Interviewer: The target is a bacterial PqqD family protein: MTITSTSIFIPNPACPVREIGEGLVIMAPAGDMTHSLEDIGAFVWSHLDGQHDLEALADAVTAAYDVDRATAESDLKAFLADLLASGLVQAVD

The starting binder is a nanobody, numbered sequentially along its chain: QVQLVESGGGLVQAEGSLRLSCLVSGDPGRIKEIGWYRQAPGKQREFVARIAIFNRLIYADSVRGRFTISKDNSKKTLYLQMGSLQPEDTAVYYCRLVSEREYWGQGTQVTVSS

Folding the sequences together gives this model.
């Protein structure tokens, strides 16, 4: 799937999420894997609310973290693609 | 040229612990993920754990709570701390790194006796 600047994702509701410390643990839909997020990964996850496309996520990341925009966009694309492939998020049509 | 060299395998009794290391030599470029896979005799290679973009840690359910993946970027080394080992964990453990290319190590044998 190609992720564009207007792509929007939300958490897959079939995935249980538990807060642990300042991070998150997410169970894959089949229950065969667990994912741990903290720091910037948890920050981005909290913005997957149906209201943030890639541009908005990059705005949020560059405002909160010392990272250039091009790097933020590239990393966000890779992160979201991997989350989608892992079944943790779903696209909003 | 990029090479992955695993070490730290060996023979250990059930309920024991081992720490595996994977040294990354050369310049792999931008690392998208790095992790561990294992292959027991007569079985297909299976995922164990990996570190992905934004330091996301992913574990197979079979090792959750017993194994811990970590890395030390200054030493260019990936680690797998294995605890509460069982005979079913016996396998060759492989390090895998994905950047623009995929790289595998040669493996290190872990044998857990009952």
């Amino acid at each position: 799937m190609t992720i564009t600047s207007t792509s929007i994702f939300i958490p897959n509701p079939a995935c249980p999420v538990r807060e642990i410390g300042e991070g998150l643990v997410i169970m894959a839909p089949a229950g065969d894997m667990t994912h741990s997020l903290e720091d910037i990964g948890a920050f981005v996850w909290s913005h997957l609310d149906g209201q943030h496309d890639l541009e908005a996520l990059a705005d949020a990341v560059t405002a909160a973290y010392d990272v250039d925009r091009a790097t933020a966009e590239s990393d966000l694309k890779a992160f979201l693609a991997d989350l989608l492939a892992s079944g943790l998020v779903q696209a909003v049509d | 040229q990029v090479q992955l060299v695993e070490s730290g395998g060996g023979l250990v009794q059930a309920e024991g612990s081992l720490r595996l290391s994977c040294l990354v030599s050369g310049d792999p470029g931008r690392i998208k993920e790095i992790g561990w896979y294992r292959q027991a005799p007569g079985k297909q290679r299976e995922f164990v754990a990996r570190i992905a973009i934004f330091n996301r840690l992913i574990y197979a359910d079979s090792v959750r709570g017993r194994f811990t993946i970590s890395k030390d970027n200054s030493k260019k080394t990936l680690y797998l701390q294995m605890g509460s080992l069982q005979p079913e964990d016996t396998a060759v453990y492989y390090c895998r790194l994905v950047s623009e290319r995929e790289y595998w190590g040669q493996g290190t044998q872990v044998t857990v006796s009952s």

Where do they meet?

Designer: The binder's CDR2 runs alongside the target's strand from Met33 to Leu37 and reaches the helices carrying Ile40, Asp75, Phe79 and Asp82. All structures and outcomes here are predictions, with no measurements behind them. Each step alters the template, our best binder so far. Substituted residues are the binder's, and the partners they touch are the target's.

Interviewer: Take histidine in place of Ile58, a CDR2 residue resting against Met33 and His35. Does that hurt or help binding?

Designer: It hurts badly, by prediction. No reliable complex emerges. A rigid, polar ring may fit poorly against that strand.

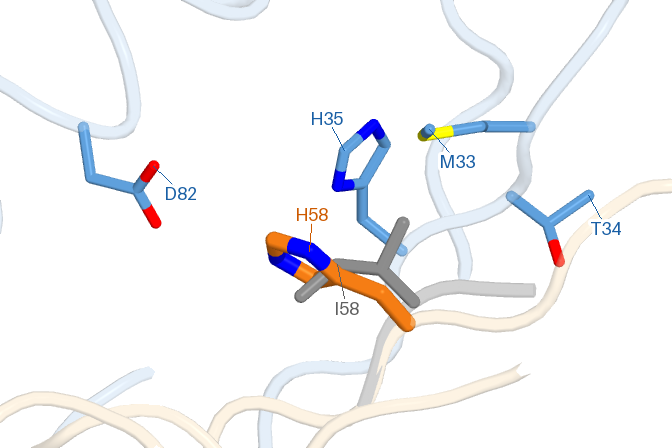
Histidine in place of Ile58 near the target's Met33 and His35, with the old side chain gray, the new orange and target residues blue. The close-ups each come from a single predicted structure, whose polar contacts are dashed; the text follows the consensus of the predictions, so the two can differ.

Interviewer: Next, glutamine in place of Ala52, tryptophan in place of Ile53 and glutamine in place of Asn55. The originals graze Asp82, lean on Phe79 and graze Ser36, respectively. What is that likely to do?

Designer: It is predicted to diminish binding sharply. The binder's placement becomes uncertain. Each replacement is larger, so crowding is plausible, but none can be singled out.

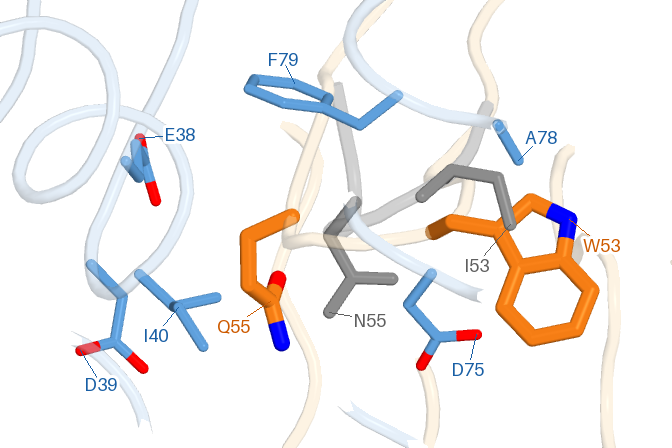
Tryptophan in place of Ile53 and glutamine in place of Asn55, with the target's Ile40, Asp75 and Phe79.

Interviewer: How does valine in place of Phe54 look? That CDR2 ring sits among Ile40, Gly41, Asp75, Leu76 and Phe79.

Designer: Poor; predicted binding deteriorates greatly, with no dependable docking. Valine probably leaves much of this largely hydrophobic pocket empty.

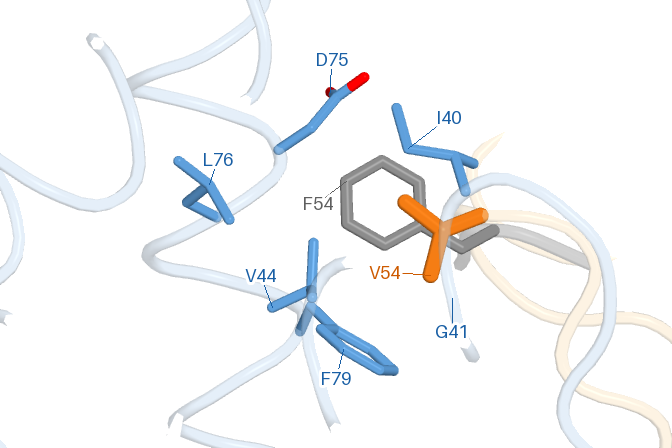
Valine in place of Phe54, with the target's Ile40, Leu76 and Phe79.

Interviewer: Is binding diminished with tyrosine in place of Ile53, the neighbor of Phe79?

Designer: Yes, it is predicted to be weaker. Tyrosine lies against Asp75 and Ala78 instead, while the binder's Phe54 trades Gly41 for Val44. The larger ring seems to nudge the loop.

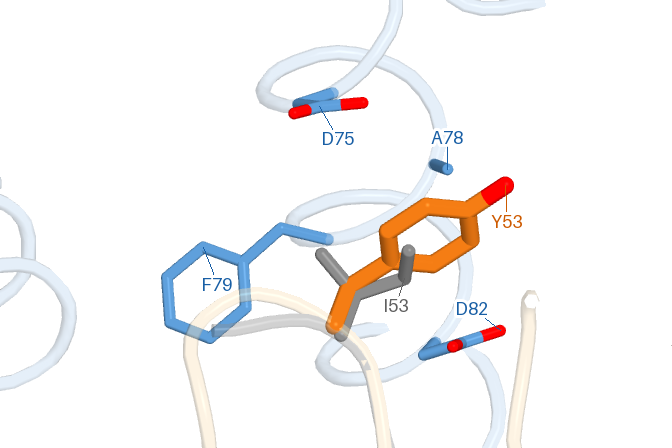
Tyrosine in place of Ile53, with the target's Asp75, Ala78 and Phe79.

Interviewer: Does aspartate in place of Phe54, in the pocket by Ile40 and Phe79, hurt or help?

Designer: It is predicted to hurt severely, leaving no convincing arrangement. Besides losing the ring, it would bury a negative charge near Asp75.

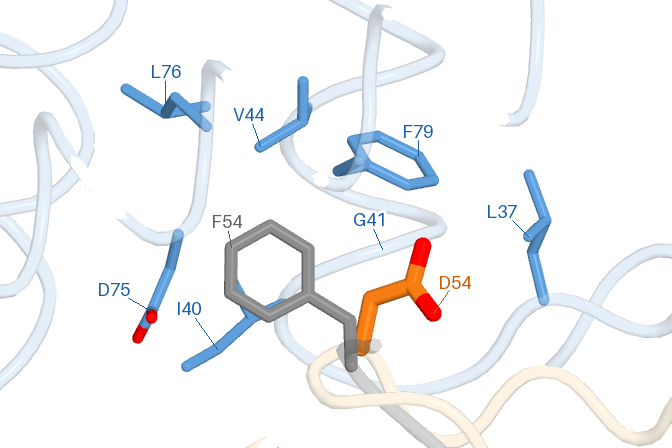
Aspartate in place of Phe54, with the target's Ile40, Asp75 and Phe79.

Interviewer: Now histidine in place of Arg50, threonine in place of Leu57 and leucine in place of Tyr59, all in CDR2. Arg50 forms a salt bridge with Asp82; the others make backbone hydrogen bonds to Ser36 and Thr34, with Leu57 also resting on Ser36. What's the likely effect?

Designer: Next to nothing, by prediction, so the template stays. His50 finds no steady partner, but both backbone bonds survive, as they need no particular side chain. The salt bridge looks dispensable here.

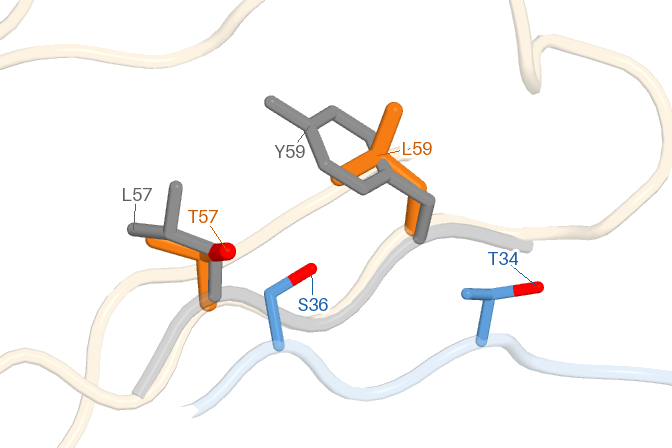
Threonine in place of Leu57 and leucine in place of Tyr59, with the target's Thr34 and Ser36.

Interviewer: How about arginine in place of Ile53, beside Phe79, with leucine in place of Tyr59, backbone-bonded to Thr34?

Designer: Poor; modelled binding falls. Leu59 keeps the backbone bond. Arg53 pairs with Asp75 and touches Ala78 but leaves Phe79, while the binder's Arg50 loses Asp82 and Phe54 loses Gly41. The new salt bridge apparently cannot repay those losses.

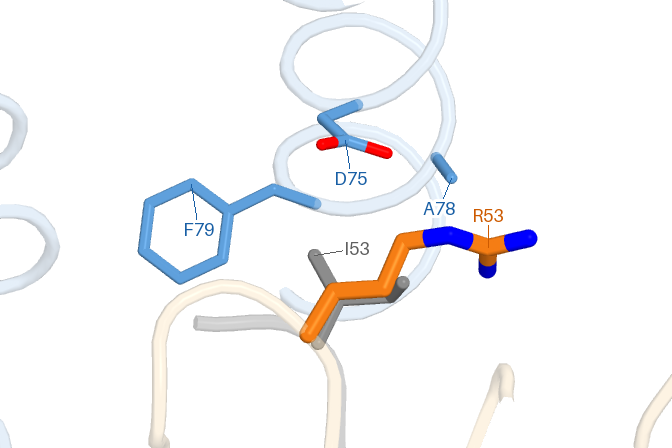
Arginine in place of Ile53, with the target's Asp75, Ala78 and Phe79.

Interviewer: Try valine in place of the pocket residue Phe54 with tryptophan in place of Arg56. That CDR2 arginine hydrogen-bonds to His35, pairs with Asp82 and lies against Leu37 and Leu83. Is binding diminished?

Designer: Yes, in the prediction, though less than with valine alone. Val54 touches Ile40 and Phe79 and bonds to Gly41 through the backbone. Trp56 keeps the His35 bond and spreads onto Phe79 and Ser86, although both salt bridges to Asp82 go. Its broad nonpolar surface may partly compensate for the missing ring.

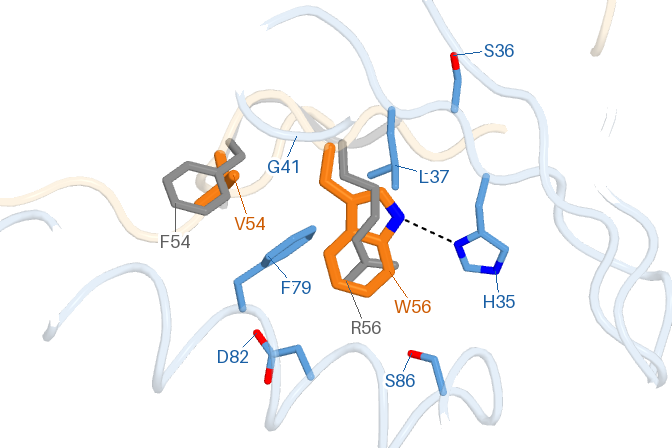
Tryptophan in place of Arg56 and valine in place of Phe54, with the target's His35, Leu37, Gly41 and Phe79.

Interviewer: Does glycine in place of Phe54, between Ile40 and the Phe79 helix, hurt or help?

Designer: It hurts heavily in the model, which cannot settle the binder's position. Glycine presumably vacates the pocket and loosens the loop.

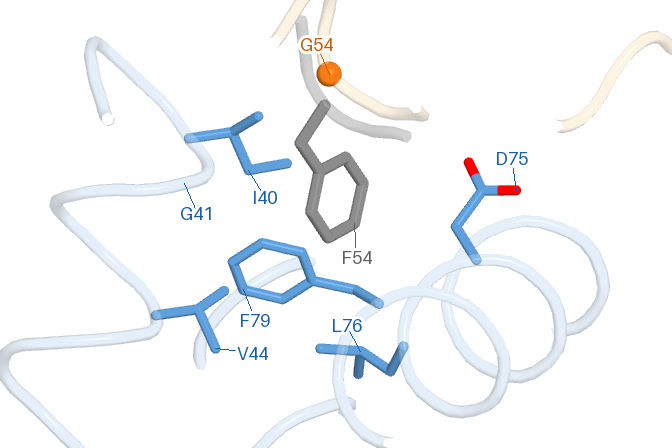
Glycine in place of Phe54, with the target's Ile40, Leu76 and Phe79.

Interviewer: What is leucine in place of Lys32, with threonine in place of Ile58, likely to do? Lys32, in CDR1, has no steady partner; Ile58 touches Met33 and His35.

Designer: The pair is expected to enhance binding, and this becomes the template. Leu32 only brushes Ala78. Thr58 keeps both contacts and hydrogen-bonds to His35. The binder's Arg30 and Arg64 gain bonds to Ser74 and Thr34, respectively, while Arg50 loses Asp82. Threonine, unlike histidine, keeps isoleucine's compact branching, which may explain its fit, though the two substitutions share the credit.

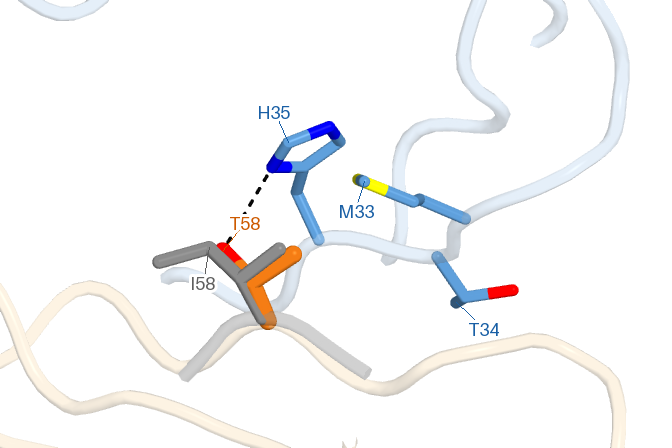
Threonine in place of Ile58, with the target's Met33, Thr34 and His35.

Interviewer: On this template, Phe54's pocket also includes Val44. How does valine in place of Phe54 look here?

Designer: Poor again; expected binding drops steeply, with no trustworthy complex. The gains elsewhere apparently cannot offset an underfilled pocket.

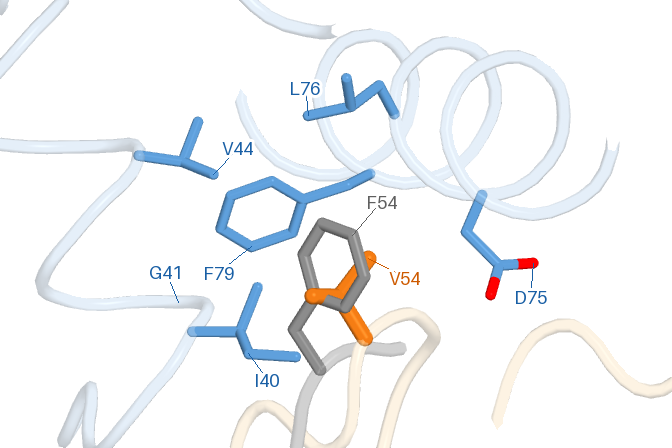
Valine in place of Phe54, with the target's Ile40, Val44 and Phe79.

Interviewer: Consider tyrosine in place of Ile53, histidine in place of Leu57 and phenylalanine in place of Tyr59. Ile53 now touches Asp75, Ala78 and Phe79; the others hold Ser36 and Thr34 by the backbone. Is binding diminished?

Designer: Yes, greatly, by prediction, and the docking is unresolved. Tyr53 was unfavorable alone, but the others may contribute.

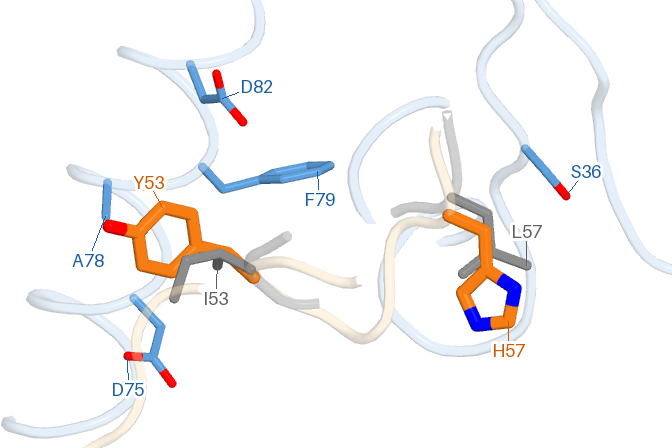
Tyrosine in place of Ile53 and histidine in place of Leu57, with the target's Ser36, Asp75 and Phe79.

Interviewer: Does alanine in place of Ile53, against that same helix, with glutamine in place of Leu57, bonded to Ser36, hurt or help?

Designer: The pair is predicted to hurt considerably. Ala53 retains Ala78 and Phe79 but loses Asp75, and Gln57 keeps the backbone bond. Alanine may be too small, though the contacts hardly explain so large a drop.

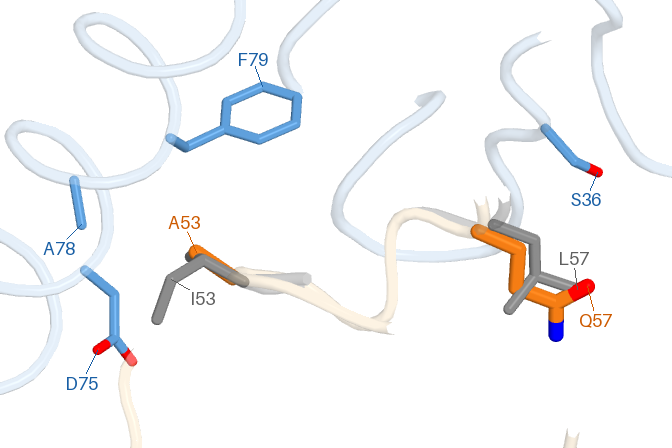
Alanine in place of Ile53 and glutamine in place of Leu57, with the target's Ser36, Ala78 and Phe79.

Interviewer: Then valine in place of Ile53, tryptophan in place of Phe54 and phenylalanine in place of Leu57, touching the helix, the pocket and Ser36, respectively. What's likely?

Designer: Binding is predicted to be far weaker. Val53 keeps only Asp75, Trp54 occupies the pocket but misses Gly41, and Phe57 keeps the backbone bond. The binder's Arg50 regains Asp82. A poorer fit around the pocket is plausible, but the blame cannot be divided.

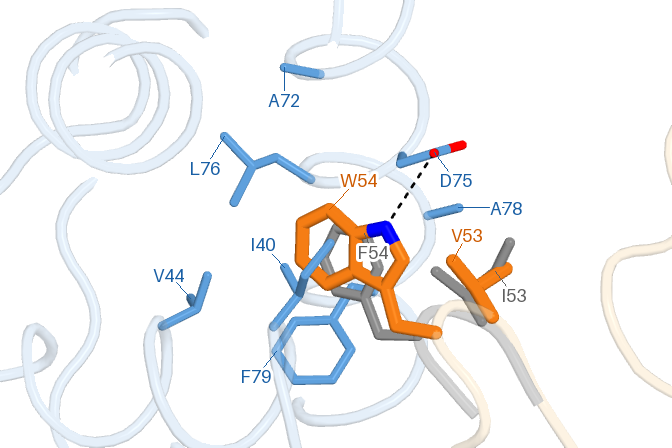
Tryptophan in place of Phe54 and valine in place of Ile53, with the target's Ile40, Asp75 and Phe79.

Interviewer: In CDR1, how do tyrosine in place of Arg30, valine in place of Ile31 and aspartate in place of Glu33 look? Arg30 bonds to Ser74 and pairs with Asp75, Ile31 has no steady partner, and Glu33 sits near the like-charged Asp82.

Designer: Promising: predicted binding improves, and all three enter the template. Tyr30 hydrogen-bonds to Asp75, Val31 and Asp33 make no steady contact, and the binder's Arg50 recovers its salt bridge with Asp82. The shorter acid may ease repulsion, but no substitution is tested alone.

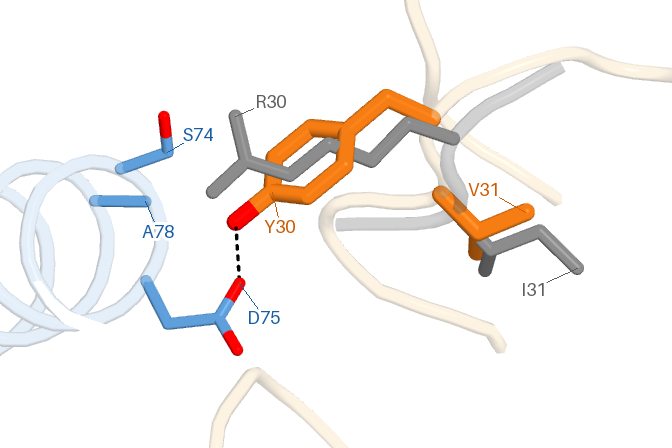
Tyrosine in place of Arg30 and valine in place of Ile31, with the target's Ser74, Asp75 and Ala78.

Interviewer: Is binding diminished with leucine in place of Arg56? Here the arginine bonds to His35 and Ser86, pairs with Asp82 and touches Leu37, Phe79 and Leu83.

Designer: No; it is greatly enhanced in the prediction, and leucine is kept. Leu56 touches only Leu37. The binder's Arg50 gains a hydrogen bond to Ser86, while Asp33 comes close to Asp82. The contacts alone do not explain the gain. Perhaps this greasy patch prefers a nonpolar residue to a partly buried charge, as tryptophan also suggested.

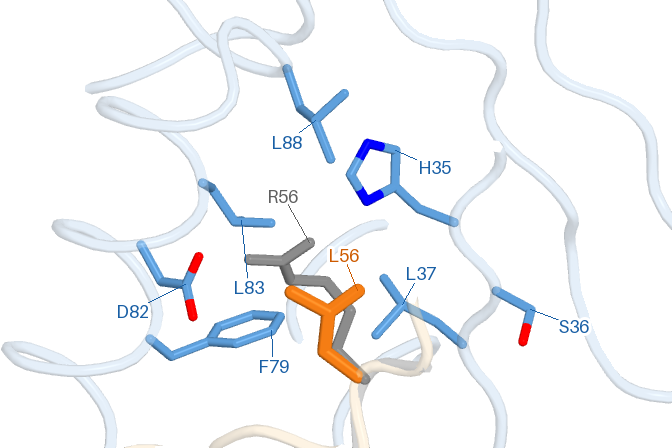
Leucine in place of Arg56, with the target's His35, Leu37, Phe79 and Leu83.

Interviewer: Which design comes out best?

Designer: That one, with a confidently modelled interface and far better predicted binding than the start. It carries Tyr30, Val31, Leu32, Asp33, Leu56 and Thr58: QVQLVESGGGLVQAEGSLRLSCLVSGDPGYVLDIGWYRQAPGKQREFVARIAIFNLLTYADSVRGRFTISKDNSKKTLYLQMGSLQPEDTAVYYCRLVSEREYWGQGTQVTVSS

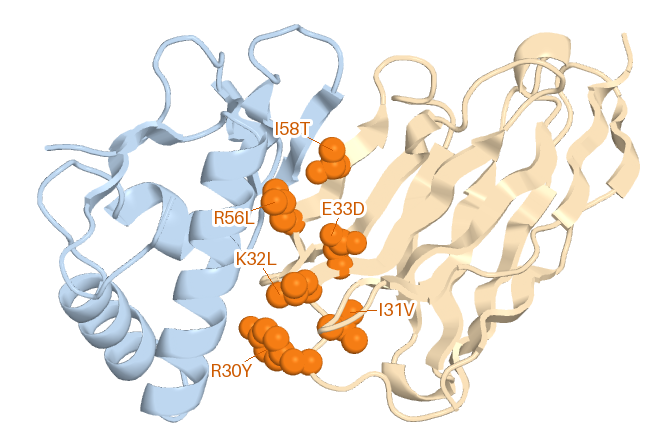
The whole final complex, with the target pale blue, the binder pale orange and side chains that differ from the start as orange spheres.

Interviewer: So what does this target want from a binder?

Designer: The predictions favor phenylalanine at binder position 54, filling the pocket among Ile40, Leu76 and Phe79, with isoleucine at 53 against the helix. They favor nonpolar leucine at 56, beside Leu37, and a compact branched residue at 58, where threonine can bond to His35. Binder positions 57 and 59 hold the target's strand through the backbone and accept some side-chain change. Tyrosine at 30 and arginine at 50 supply polar contacts to Asp75 and Asp82, though neither is shown to be essential.

They argue against shrinking or charging position 54, replacing Ile53 with anything larger or smaller, and putting histidine at 58. On this surface, fit appears to matter more than added salt bridges.